# Design review: a nanobody against a DUF1858 domain-containing protein

Target, a DUF1858 domain-containing protein from an Elusimicrobiota bacterium: MEEKIINPDWTLFEILEKYPQAENVLYSLGFAGVKNPVMKNTHARIMTLRKGCSHLGIEEKKVKEELEKAGFKISF

Starting nanobody (VHH): QVQLQESGGGLVQAGGSLRLSCVASGRSISDLIMVWFRQAPGKERKFVAAILDEDTRYAESVKGRFTISRDNAKNTVHLQMNSLKPEDTAVYYCHSIIIRTLDDYWGKGTQVTVSS

This is the structural model for those sequences.
Amino acid sequence: MEEKIINPDWTLFEILEKYPQAENVLYSLGFAGVKNPVMKNTHARIMTLRKGCSHLGIEEKKVKEELEKAGFKISF
Amino acid sequence: QVQLQESGGGLVQAGGSLRLSCVASGRSISDLIMVWFRQAPGKERKFVAAILDEDTRYAESVKGRFTISRDNAKNTVHLQMNSLKPEDTAVYYCHSIIIRTLDDYWGKGTQVTVSS
Repeated sequence: MEEKIINPDWTLFEILEKYPQAENVLYSLGFAGVKNPVMKNTHARIMTLRKGCSHLGIEEKKVKEELEKAGFKISF
Repeated sequence: QVQLQESGGGLVQAGGSLRLSCVASGRSISDLIMVWFRQAPGKERKFVAAILDEDTRYAESVKGRFTISRDNAKNTVHLQMNSLKPEDTAVYYCHSIIIRTLDDYWGKGTQVTVSS
């Protein structure tokens, strides 16, 4: 079984290209742009998961917890 | 809230260069993702380049030819366009996104025409 590893320095776009199933988790964490078609092609193409946490004030611990509940592995 | 004004467009021969500028007002560009889009006649608006902090991203069709940069002191973003081709002909739009709210703003566009 292959682990679903997310690199926090990938852009949101790259994460969703590899793991489309992460969309709802990222949205619920506060990454609202992942469901906006315009933002998917702008914001998500330059915003990394790590930068998003910093800029949006989203705790990395919470992101890790929720992604791991959804079956992903991530190390900040 | 955020107003964007593009400048620097014009007519240029293939192989030439142009430098576009986008001046933002109402908010510091350090709080914004700044993006260039372009729209050729009859086509949809397409991503060209984006800048956030020190990070830049480019559409594949412009990599190596276009450079996005920012001048925080002048609250301005630039698009240096080198080795221009007729297929680069479009209206170029500046686009900003407030990072925390995702509110977005568009400039009115500047025409770039590349003749063969």

The site is mostly helical. In the starting complex, target Thr42, His43 and Ile46 form its center and meet side chains from the nanobody's three CDR loops and its framework. On one side, CDR2 places acidic residues against target Lys51 and His55. On the other, CDR3 covers target Ala32 and Met39.

All structures and binding changes described here come from computation, and none has been checked by experiment. Residues are numbered sequentially along each chain, not by an antibody scheme. Every substitution is in the binder, and each variant is compared with the reference, meaning the best design up to that point.

## CDR2 and CDR3 around target His43, Ile46 and Lys51

The first variant combines L52V and L102W. Binder Leu52, in CDR2, rests against target Ile46, Met47 and Lys51 and makes a backbone hydrogen bond to that lysine. Binder Leu102, in CDR3, touches target Ala32 and His43. Predicted binding is reduced, and the starting design remains the reference. The complex cannot be modelled reliably, so the new contacts are unknown. Valine may reach too little of the target, or tryptophan may be too bulky, but the effects cannot be separated.

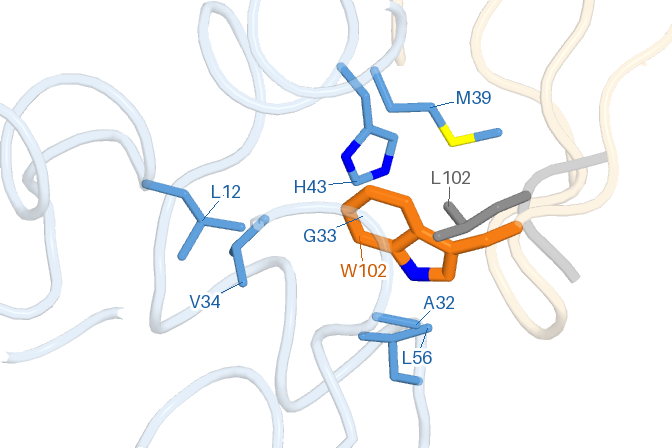
L102W near target Ala32, Gly33, Met39 and His43, with the old side chain in gray, the new one in orange and target residues in blue. Dashes in these pictures mark polar contacts in a single prediction; the text counts only contacts that most of the models share.

I51V and R100Y alter two peripheral residues: binder Ile51 only grazes target Ile46, and binder Arg100 brushes target His55 and Leu56. Predicted binding is essentially unchanged, and neither substitution is kept. The valine stays at the fringe of Ile46, and the tyrosine makes only faint contact with Leu56. Both positions probably contribute too little here for the exchanges to matter.

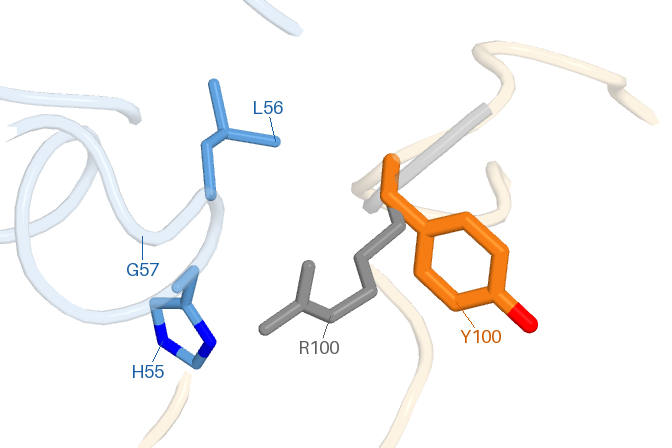
R100Y beside target His55, Leu56 and Gly57.

Next, D55W is paired with L102M. Binder Asp55 lies against target Ile46 and forms a salt bridge with target Lys51, while binder Leu102 meets target Ala32 and His43. The pair reduces predicted binding and is dropped. There is no dependable structure to inspect. Tryptophan cannot replace the charge pairing with lysine, which is a plausible cost, although the methionine may also contribute.

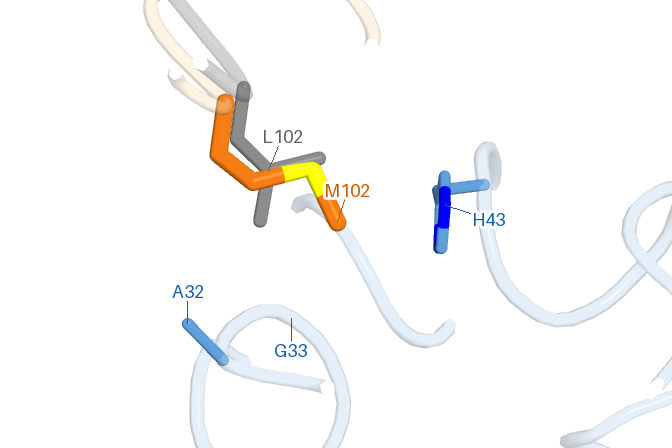
L102M with target Ala32, Gly33 and His43.

Another variant carries D53G and I97L. Binder Asp53 makes a salt bridge to target Lys51 and a hydrogen bond to target His55, and binder Ile97 sits against target Met39 and His43. Here predicted binding is reduced, so the reference stands. The nanobody's placement is uncertain. Glycine removes the carboxylate and can loosen the loop, while leucine shifts the branching of a contact side chain, and either could be responsible.

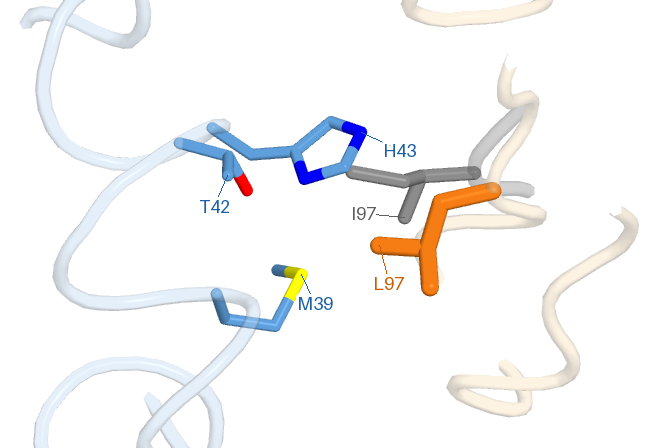
I97L next to target Met39, Thr42 and His43.

D55Y, made alone, replaces the binder aspartate that touches target Ile46 and pairs with target Lys51. Predicted binding is reduced, and the tyrosine is not retained. No trustworthy model of the complex emerges, but this time the loss belongs to a single position. Together with the variant containing D55W, it suggests that a small acidic residue suits this spot better than a large neutral ring, whether through charge, size or both.

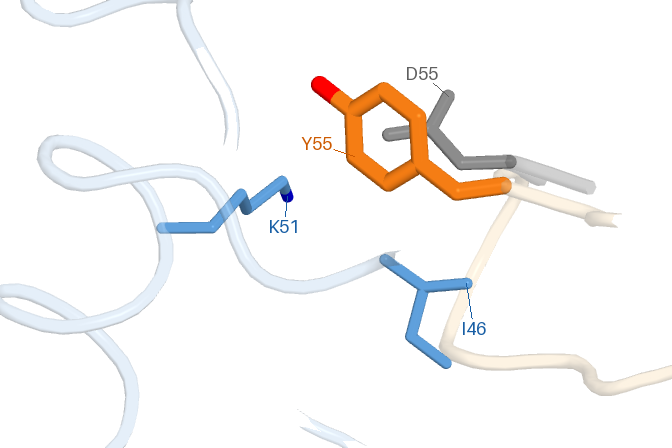
D55Y alongside target Ile46 and Lys51.

## The surface around target Arg45 and Ile46

R57K exchanges one positive side chain for another in CDR2. Binder Arg57 donates a hydrogen bond to the backbone of target Arg45 and leans on target Ile46. The substitution leaves predicted binding about the same, and arginine stays. Lysine keeps the Ile46 contact but lacks the hydrogen bond, which implies that this bond is worth little in the starting interface.

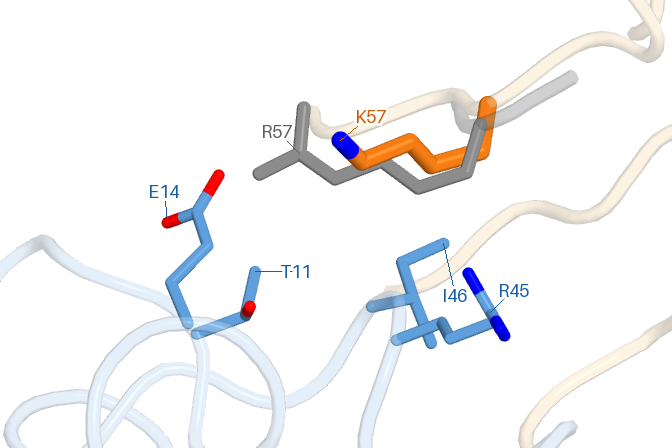
R57K among target Thr11, Glu14, Arg45 and Ile46.

In CDR1, I33V shortens a binder side chain that contacts target His43 and Ile46. Predicted binding is effectively unchanged, and the reference keeps isoleucine. Valine reaches the same residues, while the CDR3 contacts rearrange. Binder Ile97 gains target Val38, binder Ile99 gains target Leu56, and binder Arg100 hydrogen-bonds to the Leu56 backbone. Meanwhile, binder Leu102 loses target His43 and binder Asp104 loses target Met39. These gains and losses may roughly cancel.

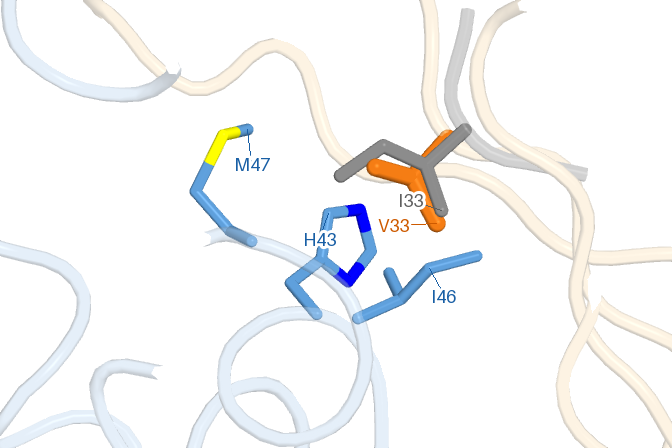
I33V with target His43, Ile46 and Met47.

## Across the site, from target His55 to Met39

D53M and D104N each remove a negative charge. Binder Asp53 engages target Lys51 and His55, and binder Asp104, in CDR3, lies against target Met39. With both substitutions, predicted binding is reduced, and neither goes forward. The model is too uncertain to assign contacts. Losing the salt bridge to Lys51 would fit both this result and the one involving D53G, though neither variant tests position 53 alone.

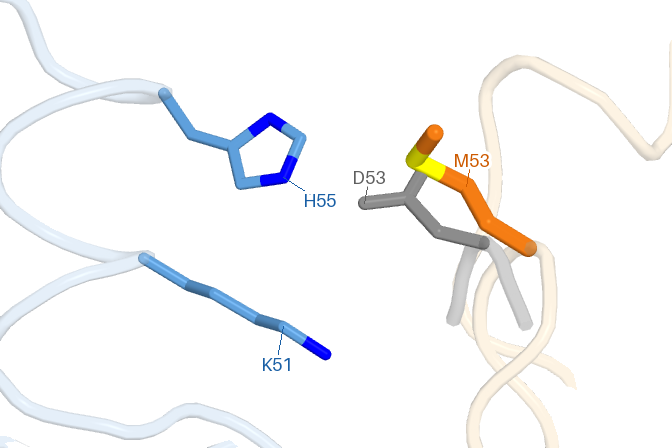
D53M near target Lys51 and His55.

I51G strips the side chain from binder Ile51, which has only glancing contact with target Ile46. Predicted binding shows no appreciable change, and the glycine is not adopted. The marginal contact persists. Since valine and glycine are both tolerated, this side chain appears to do little for recognition, although that says nothing about its role in the nanobody's own stability.

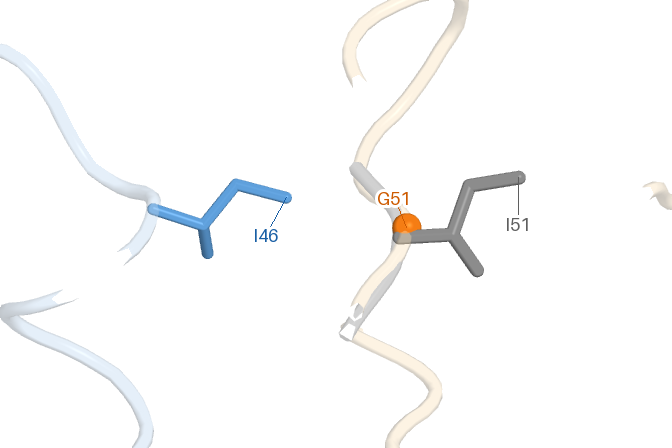
I51G beside target Ile46.

D53E and I97T come together. The first lengthens the binder acid that interacts with target Lys51 and His55. The second puts a smaller, more polar residue where binder Ile97 touches target Met39 and His43. Predicted binding is greatly improved, and this variant becomes the reference.

Binder Glu53 preserves both the salt bridge and the hydrogen bond, while Thr97 keeps target Met39 and gives up His43. Further away, binder framework residue Phe37 now meets target Asn41, and binder Arg57 gains contact with target Thr11 and a salt bridge to target Glu14. A longer acid, less bulk at position 97, or both may let the nanobody settle into a broader fit. Neither substitution can be credited separately.

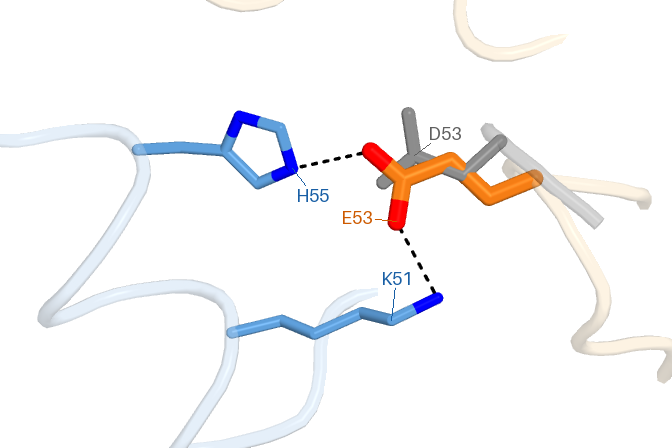
D53E with target Lys51 and His55.

## CDR3 and the patch around target Met39

L102F introduces an aromatic ring at binder Leu102, which in the new reference contacts target Met39 and His43. The substitution improves predicted binding and is carried forward. Phenylalanine holds those contacts and extends to target Ala32 and Gly33. Such small residues leave the backbone accessible, and a flat ring probably covers that surface well. The earlier tryptophan and methionine each came with a CDR2 substitution on the starting design, so they do not establish a size limit here.

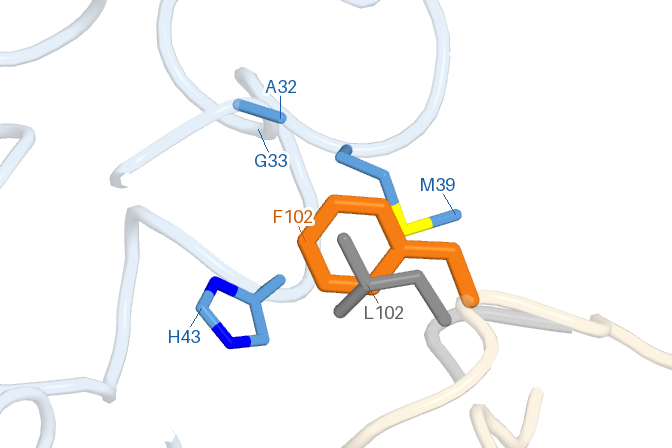
L102F among target Ala32, Gly33, Met39 and His43.

Nearby, D104Y replaces the binder aspartate resting on target Met39. Predicted binding is improved, and the tyrosine joins the reference. It contacts target Val38 as well as Met39. Neither of those side chains offers a carboxylate a charged partner, so the likely benefit is that a ring covers their nonpolar surface without the cost of drawing a charge out of water.

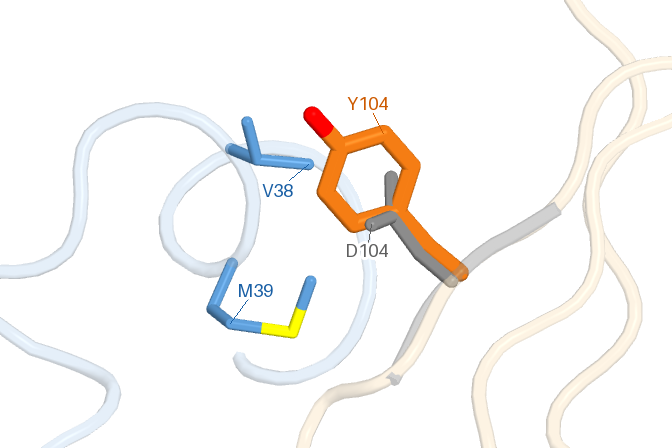
D104Y next to target Val38 and Met39.

F102L restores the original leucine where binder Phe102 spans target Ala32, Gly33, Met39 and His43. The reversal reduces predicted binding, so phenylalanine stays. Leucine reaches only Met39 and His43. This supports the idea that covering Ala32 and Gly33 is useful, even with binder Tyr104 in place.

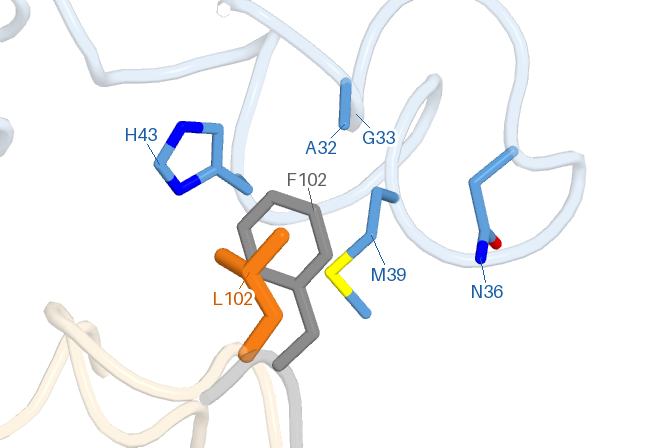
F102L with target Ala32, Gly33, Asn36, Met39 and His43.

## CDR2 against target Glu14, Ile46 and Met47

R57K is now made on the current reference. Here binder Arg57 hydrogen-bonds to the backbone of target Asp9, lies along target Thr11, Glu14 and Ile46, and forms a salt bridge with Glu14. Predicted binding is sharply reduced, and arginine is retained.

Lysine keeps the salt bridge and the Ile46 contact but loses the rest. Binder Phe37 also parts from target Asn41, and binder Glu54 loses a salt bridge to target Lys51, although binder Asp55 gains contact with target Ile46. Charge alone seems insufficient, probably because arginine's broad guanidinium group can bond and pack at once. The same exchange was neutral on the starting design, where arginine had fewer partners, so tolerance of a substitution can change as an interface develops.

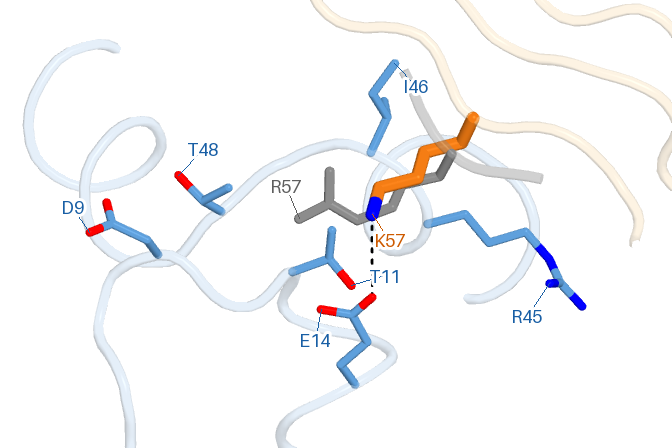
R57K near target Asp9, Thr11, Glu14 and Ile46.

L52Y enlarges binder Leu52, which at this stage sits against target Ile46 and Met47. Predicted binding is reduced, leaving the reference as it is. Tyrosine keeps both contacts and also touches and hydrogen-bonds to target His55. Binder Asp55 and Ile99 gain target Ile46 and Met47, respectively, but binder Glu53 loses its hydrogen bond to His55. The tyrosine may displace a better partner for that histidine, though the contacts do not fully explain the loss.

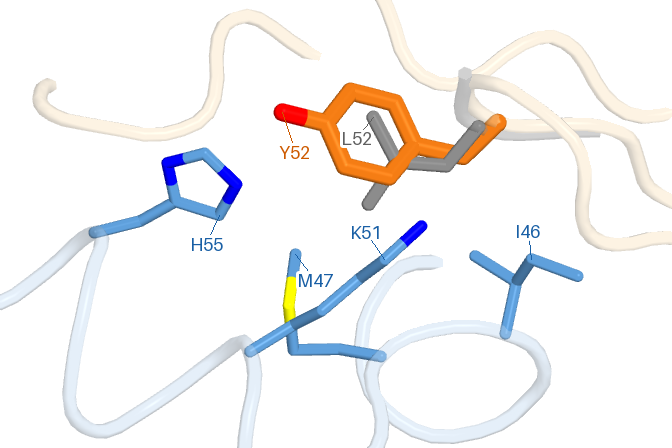
L52Y alongside target Ile46, Met47, Lys51 and His55.

A50I places a branched side chain at binder Ala50, which touches target Ile46. The result is a large reduction in predicted binding, and alanine stays. Isoleucine contacts target Thr42 as well as Ile46, and binder Asp55 also reaches Ile46. However, binder Arg57 loses target Asp9 and Thr11, and the salt bridge from binder Glu54 to target Lys51 disappears. Extra bulk at the center probably shifts the nanobody enough to disturb the polar contacts around it.

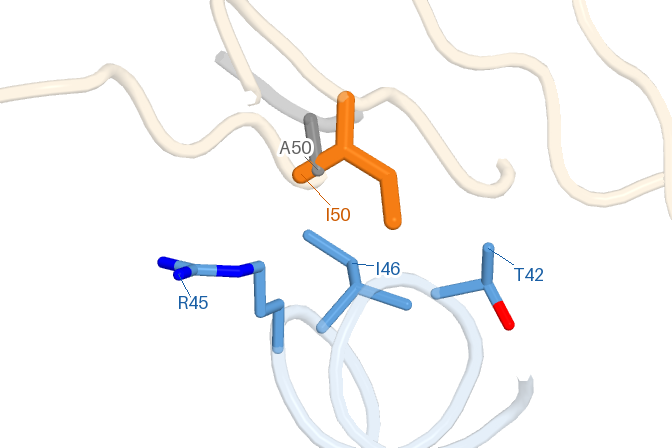
A50I with target Thr42, Arg45 and Ile46.

## The interface as a whole

The best design carries D53E, I97T, L102F and D104Y, and its predicted binding is greatly improved over the start, with a confidently modelled interface.

Final sequence: QVQLQESGGGLVQAGGSLRLSCVASGRSISDLIMVWFRQAPGKERKFVAAILEEDTRYAESVKGRFTISRDNAKNTVHLQMNSLKPEDTAVYYCHSTIIRTFDYYWGKGTQVTVSS

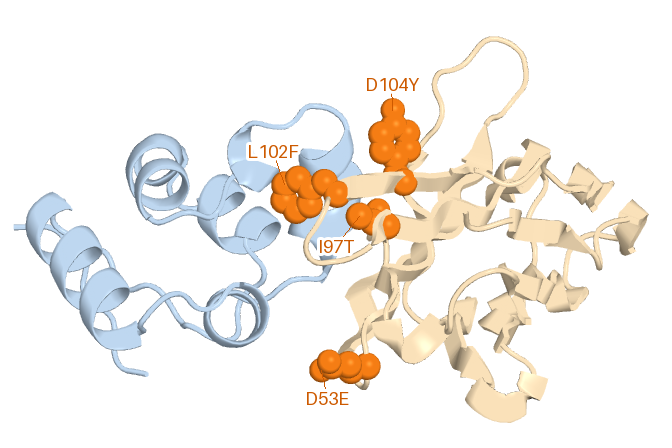
The whole final complex, with the target in pale blue, the binder in pale orange and the side chains that differ from the start as orange spheres.

At the center of the site, the predictions favor compact, mostly nonpolar packing. Binder Ile33, Val35, Phe37, Ala50, Leu52 and His95 together cover target Thr42, His43, Ile46 and Met47. Position 50 does better with alanine than isoleucine, and position 52 with leucine than tyrosine, while position 33 accepts valine.

Around that center, they favor matched charges. Binder Glu53, Glu54 and Asp55 gather at target Lys51, with Glu53 also bonding to target His55. Glutamate at 53 is supported only in combination with threonine at 97, so the two are best kept together. Binder position 57 prefers arginine once it reaches target Asp9, Thr11 and Glu14.

Over target Ala32, Gly33, Val38 and Met39, the predictions favor aromatic residues, namely binder Phe102 and Tyr104. They argue against replacing the acids at binder positions 53 and 55 with neutral residues, treating lysine as equivalent to arginine at 57, and adding bulk against target Ile46, even when it creates new local contacts.